Client: The target is an integron-associated effector binding protein domain-containing protein from Pasteurellaceae: MKLYPIITKTFDQTATGEDFQQLWQSVELPENSQCYGVYFNYQDNGNRYEFAIATETPNDNAPIVLDDLTWYEKFSTKVEHLGETWDTICRKGKQGLLRRAFTVDFEQYQPDGRVDVFVSIVAHC

The starting nanobody is: QVQLQESGGGLVQAGGSLRLSCAASGSTFNPFYMGWYRQAPGKQREFVAISYGSLRFYAGSVKGRFTISRDNAKNTVYLQMNSLEPEDTAVYYCNVGVGSTEYWGQGTQVTVSA

Predicted structure:
């Protein structure tokens, strides 16, 4: 599938929840659009990355292409628990319980406030 | 510490409308989300609507009838409730998330008569 960024911003290890909140508040989205938060172009062992607010609706921006989700771990949550879910993902990654690949990670938002977080993992076998 | 003040509840006939307001107060207040839950007698508290940045989410039972809006300058969330039904009778609670902490209002009664 192709995800078309509406806005993209570079974050590093100093980023806070408030920085993400400001970015989400800066964008006007149609209520019926499937919305995504996309983490990509990871650098510095995952400490620096780009974040895009994206939809599947084509625009003039280059799309982020997600053709194969075989090597992904899915974390289902709700929008109000998204921060706790990322804390868990990050903790598991640091503990070696989740072998993160740091390719493209993304959040898929549902109309009822459910959020599926897809985290890229190292291919095995 | 955050304090929540809800208003706009009351008694209304079926088919009517109400607008709930919830103002959050506290210095340097910037909530991640603001929203509404409700609890009918003998039932568990259930999700109604939530505003997260520019995103707005609704329970299926209220979608198309209720509209959430948010005024970030006033730290206030609104719930416009249209086409009210007796099944919408409940105490409506404001819910606000700041960092890892969530806050709840005292609740406002909404009663929809047949």
């Amino acid at each position: 599938m192709k995800l078309y960024p509406i806005i993209t911003k570079t974050f590093d290890q100093t980023a806070t929840g408030e920085d993400f909140q400001q970015l989400w508040q800066s964008v006007e989205l149609p209520e019926n659009s499937q919305c995504y938060g996309v983490y990509f172009n990871y650098q510095d062992n995952g400490n620096r990355y780009e974040f895009a607010i994206a939809t599947e609706t084509p625009n003039d921006n280059a799309p982020i292409v997600l053709d194969d989700l075989t090597w992904y771990e899915k974390f289902s949550t709700k929008v109000e628990h998204l921060g706790e879910t990322w804390d868990t993902i990050c903790r598991k990654g640091k503990q070696g319980l989740l072998r993160r690949a740091f390719t493209v990670d993304f959040e898929q938002y549902q109309p009822d406030g459910r959020v599926d977080v897809f985290v890229s993992i190292v291919a095995h076998c | 510490q955050v304090q929540l003040q809800e208003s706009g509840g009351g008694l209304v006939q079926a088919g009517g409308s109400l607008r709930l307001s919830c103002a959050a107060s506290g210095s340097t207040f910037n909530p991640f989300y603001m929203g509404w839950y409700r609890q009918a007698p003998g039932k568990q508290r259930e999700f109604v609507a939530i505003s997260y940045g520019s995103l707005r989410f609704y329970a299926g039972s209220v979608k198309g009838r209720f509209t959430i809006s948010r005024d970030n300058a006033k730290n206030t969330v609104y719930l416009q409730m249209n086409s009210l039904e007796p099944e919408d009778t409940a105490v409506y609670y404001c819910n606000v998330g700041v960092g890892s902490t969530e806050y709840w209002g005292q609740g406002t009664q909404v009663t929809v008569s047949a």

Where do they meet?

Consultant: Numbering sequentially along each chain, the site spans the target's helical stretch from G17 to Q25, loop residues V27, L29, V79 and E80, and C35 and Y109 to G113 in and between strands. The nanobody engages it mainly through CDR1 and CDR2. All structures and binding effects here are computed, not measured.

Client: The first variant pairs Y33→W, in CDR1 against target E80, with E102→S, at a CDR3 position without steady contact. Would it outcompete the starting design?

Consultant: Plausibly yes, by prediction, so it becomes the working design. W33 still lies against E80, perhaps covering it more broadly, while S102 makes no lasting contact. Binder F32 trades target G17 for W24. Neither mutation can be credited alone.

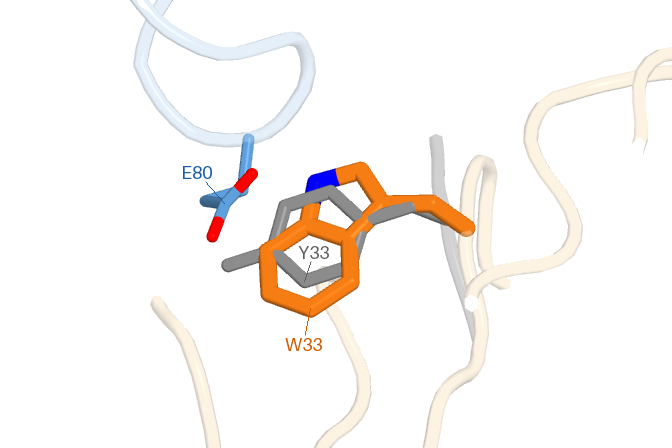
Y33→W beside target E80, with the old side chain gray, the new one orange and the target blue. Dashes in these pictures mark polar contacts in a single prediction; the description keeps to bonds found in a majority of the models.

Client: Binder N30 hydrogen-bonds through backbone to target Q21, and L55 nestles among target W24, L29, C35 and Y109. Is N30→T with L55→V bad news for binding?

Consultant: Yes, very bad in the prediction, which finds no reliable docking. Valine may be too short for that hydrophobic patch, though T30 could share the blame.

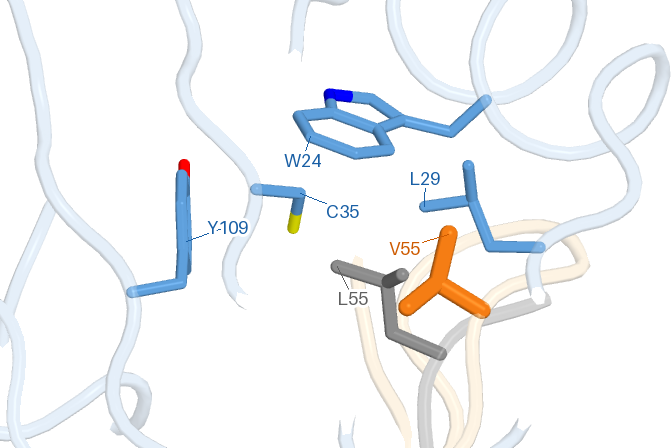
L55→V with target W24, L29, C35 and Y109.

Client: Binder F29, in CDR1, has no lasting target contact. Could F29→L cost some grip?

Consultant: No, the predicted grip tightens, and the mutation stays. The leucine doesn't engage the target either, although binder I50 gains contact with target E80. The effect may be indirect, through the loop's shape.

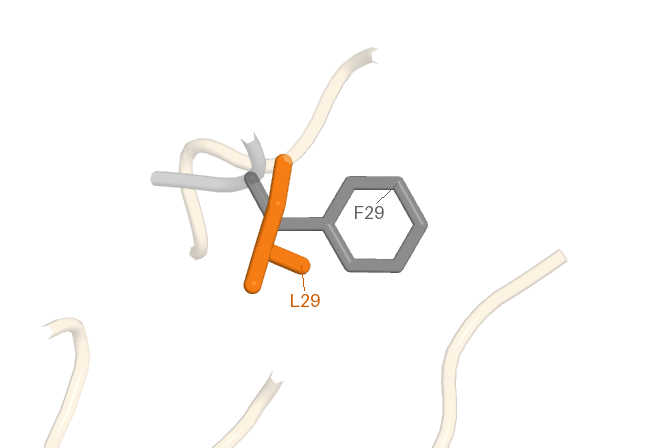
F29→L, with no target residue near enough to draw.

Client: In CDR2, S54 hydrogen-bonds to the backbone of target W24 and V27, and Y58 pairs backbones with target P111. Would S54→N with Y58→K be worth keeping?

Consultant: Yes, modelled binding improves, and both join the working design. N54 bonds to the backbone of Q25 and V27 and rests against Q25; its amide plausibly suits the exposed backbone at the helix end. K58 keeps the P111 bond and adds a salt bridge to target E31. Either could be responsible.

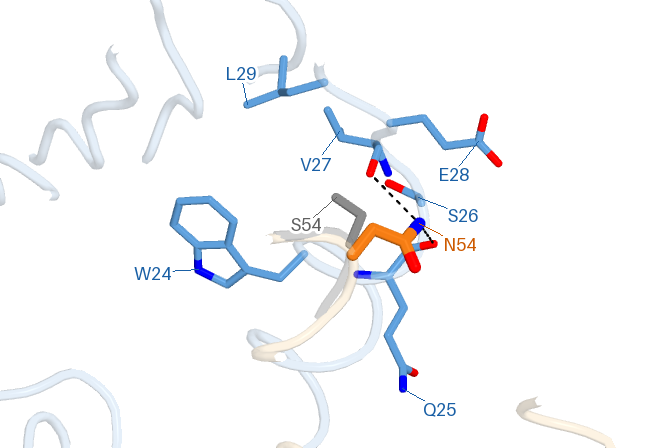
S54→N with target W24 through L29.

Client: Binder Y52, in CDR2, leans on target V79. Would the Y52→H variant outcompete the working design?

Consultant: No, it is predicted to lose badly. H52 touches target W24, V79 and Y109, so lost contacts at this position don't explain it. A smaller, more polar ring may suit those hydrophobic neighbours poorly.

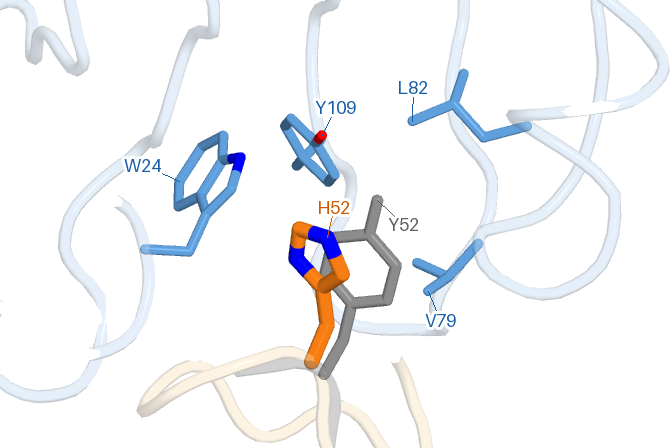
Y52→H with target W24, V79, L82 and Y109.

Client: The backbone of binder P31 hydrogen-bonds to target Q21. Is P31→T, together with Y52→F over V79, bad news?

Consultant: Yes, predicted binding falls sharply. T31 keeps the bond and F52 reaches target W24, V79 and Y109, while binder N30 swaps its Q21 bond for contact with E18. The cause could be losing proline's stiffness, tyrosine's hydroxyl, or both.

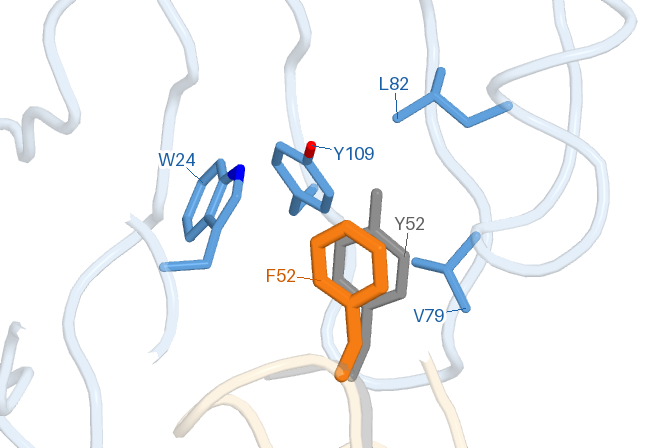
Y52→F with target W24, V79, L82 and Y109.

Client: Binder F57, in CDR2, sits against target V79, Y109, Q110, P111 and G113. Could F57→Y loosen the grip?

Consultant: Yes, the modelled grip loosens greatly, and no dependable placement emerges. Only a hydroxyl is added, which suggests a snug pocket with no room or partner for it.

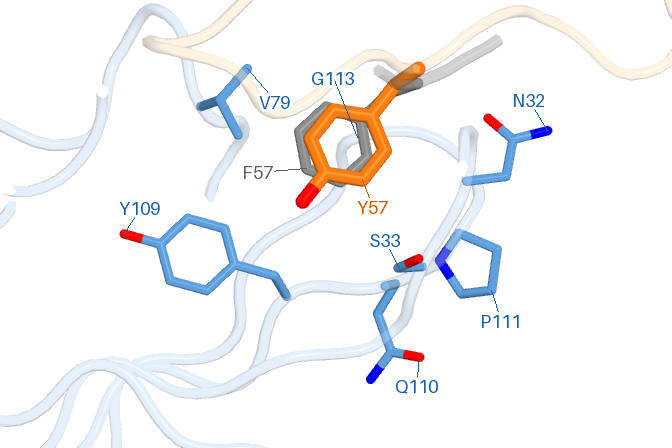
F57→Y with target N32, S33, V79, Y109, Q110, P111 and G113.

Client: Back at the tyrosine on target V79, would Y52→N be worth keeping?

Consultant: No, predicted binding declines steeply, and the complex is uncertain. A short amide probably cannot replace a ring's cover of V79.

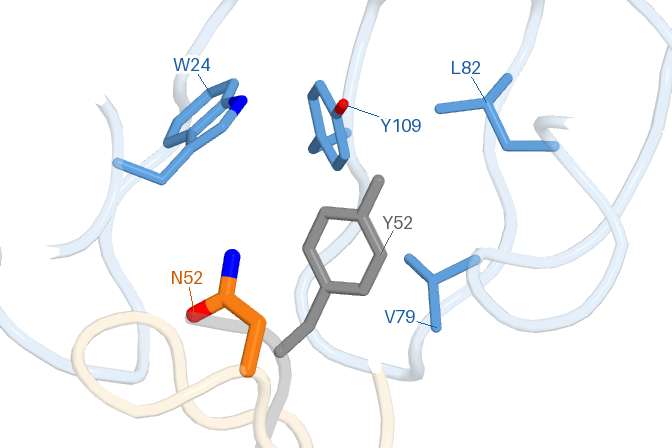
Y52→N with target W24, V79, L82 and Y109.

Client: Would F57→A, removing the ring between target V79 and the segment around P111, outcompete the working design?

Consultant: No, it is expected to lose heavily, with no credible docking. Alanine presumably leaves the pocket empty. Taken with the tyrosine result, this suggests a close fit to phenylalanine.

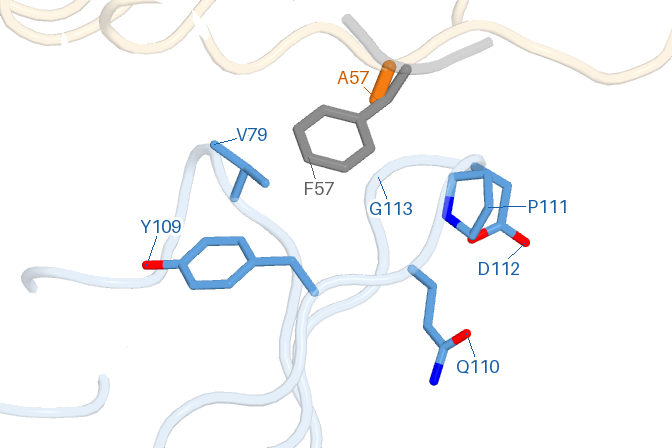
F57→A with target V79 and Y109 through G113.

Client: Is P31→G alone, where the backbone bonds to target Q21, bad news?

Consultant: Yes, very bad by prediction. G31 retains the bond, but binder N30 loses its own, and binder F32 leaves target Q21 and W24. Proline may hold CDR1 in a shape that flexible glycine cannot maintain.

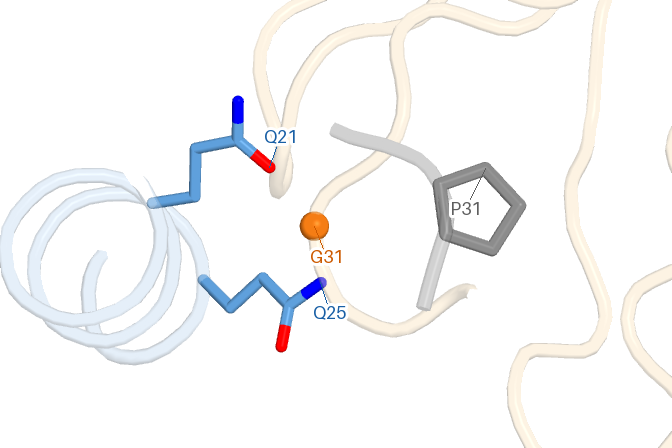
P31→G with target Q21 and Q25, the old binder laid onto the new pose.

Client: Could Y52→D, putting an acid against target V79, cost some grip?

Consultant: Yes, much of it in the model, which cannot place the binder convincingly. Aspartate lacks the ring, and burying its charge among hydrophobic residues is probably costly.

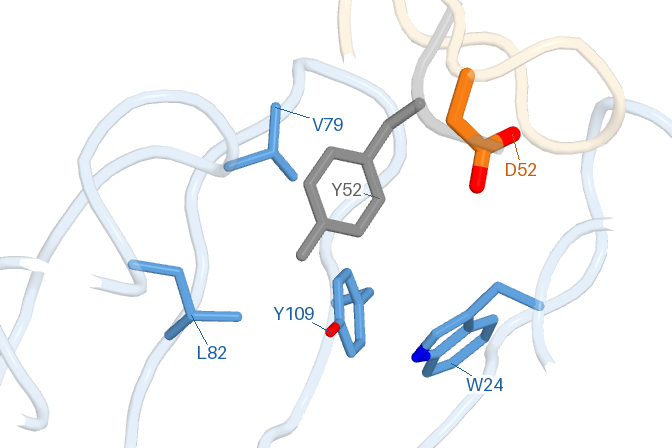
Y52→D with target W24, V79, L82 and Y109.

Client: Would P31→A with N54→D be worth keeping? The proline bonds to target Q21, the asparagine to the backbone of target Q25 and V27.

Consultant: No, computed binding drops severely, leaving no trustworthy arrangement. Aspartate cannot donate hydrogen bonds to backbone carbonyls as asparagine can, but losing the proline might suffice by itself.

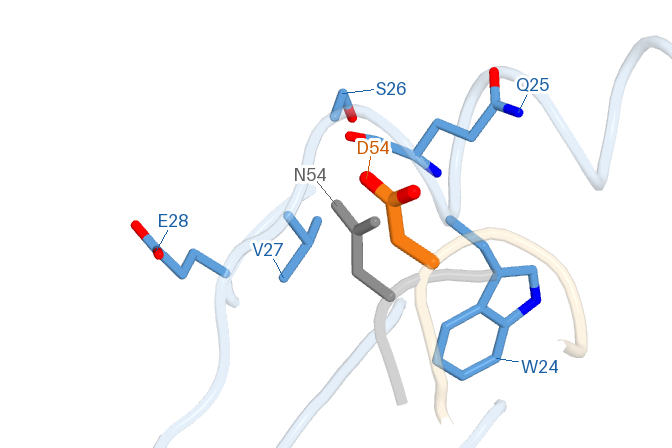
N54→D with target W24 through E28.

Client: Would P31→D with Y52→H, at the contacts with target Q21 and V79 respectively, outcompete the working design?

Consultant: No, it is predicted to fall far behind, with its position unresolved. H52 already fares badly alone, so this says little about D31.

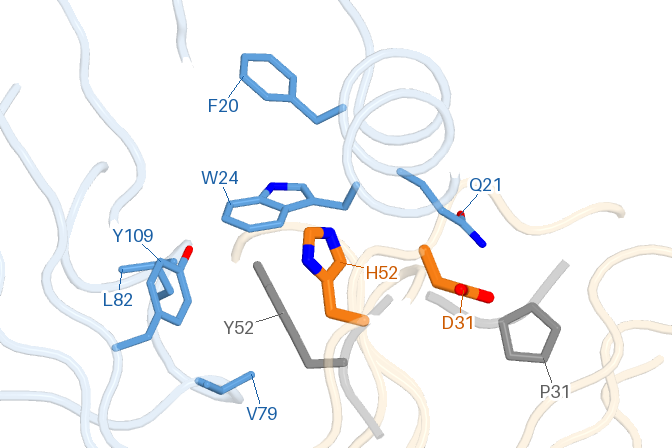
Y52→H and P31→D with target F20, Q21, W24, V79, L82 and Y109.

Client: Binder F32 rests on target F20, Q21 and W24. Is F32→I bad news?

Consultant: No, the prediction is good news, and I32 enters the working design. It lies against target G17 and E18 instead. Binder N30 and P31 give up their Q21 bonds, while N30 meets E18, Y52 meets Q21, and framework N72 hydrogen-bonds to Q25. The smaller side chain may let the nanobody settle better along the helix.

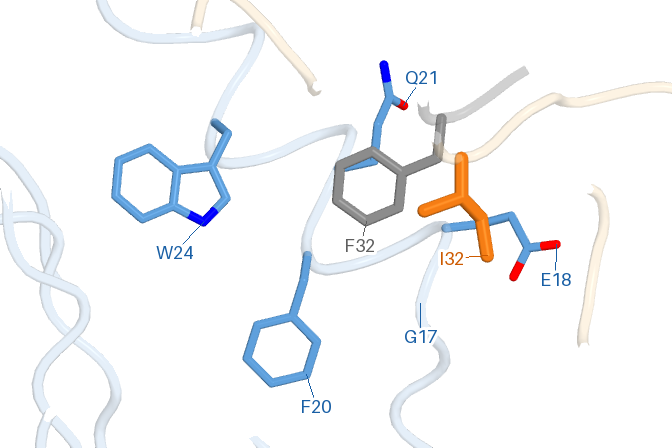
F32→I with target G17, E18, F20, Q21 and W24.

Client: Binder I50 presses on target V79 and E80, and G53 just grazes target Q21, W24 and Q25. Could I50→N with G53→M cost some grip?

Consultant: Yes, the expected loss is large. M53 contacts Q21 and W24, but N50 hardly reaches V79 and E80, and binder I32 leaves G17 and E18. Lost hydrophobic packing or crowding by methionine could each explain it.

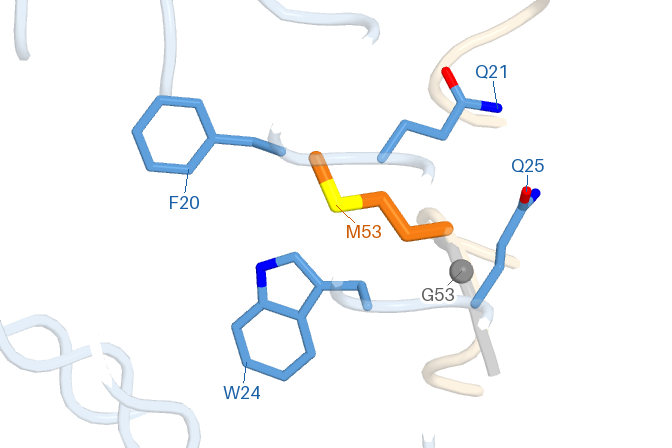
G53→M with target F20, Q21, W24 and Q25.

Client: Binder K58 now holds only its backbone bond to target P111. Would reverting it, K58→Y, be worth keeping?

Consultant: Not especially; predicted binding barely changes, so K58 stays. Tyrosine makes the same backbone bond, though binder G99 loses one to target E18. This hints that N54 drove the earlier paired gain, but the background has since changed.

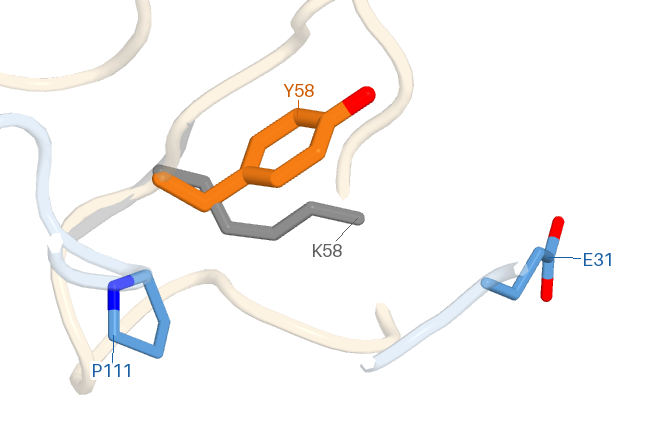
K58→Y with target E31 and P111.

Client: Which design comes out best overall?

Consultant: The one carrying F29→L, F32→I, Y33→W, S54→N, Y58→K and E102→S. It is predicted to bind far better than the start, with a confidently modelled interface: QVQLQESGGGLVQAGGSLRLSCAASGSTLNPIWMGWYRQAPGKQREFVAISYGNLRFKAGSVKGRFTISRDNAKNTVYLQMNSLEPEDTAVYYCNVGVGSTSYWGQGTQVTVSA

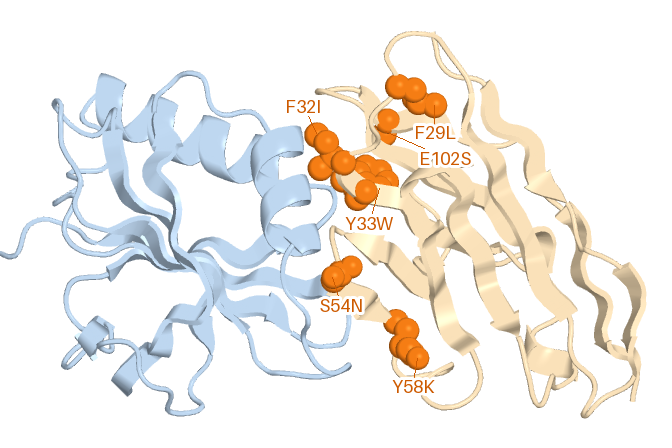
The final complex, target pale blue and binder pale orange, with side chains that differ from the start as orange spheres.

Client: What does this target want from a binder?

Consultant: The predictions favor a closely fitted CDR2: phenylalanine at binder position 57 between target V79 and P111, and tyrosine at 52 against target Q21, W24 and V79. On evidence from paired mutations only, they also favor hydrophobic I50 and L55, tiny G53, an N54 amide facing the target's backbone, and W33 against target E80. Position 58 works through its backbone, accepting lysine or tyrosine.

In CDR1, they favor proline at 31 and aliphatic residues over phenylalanine at 29 and 32. They argue against glycine at 31, smaller polar or acidic side chains at 52, and either shrinking the ring at 57 or adding a hydroxyl to it.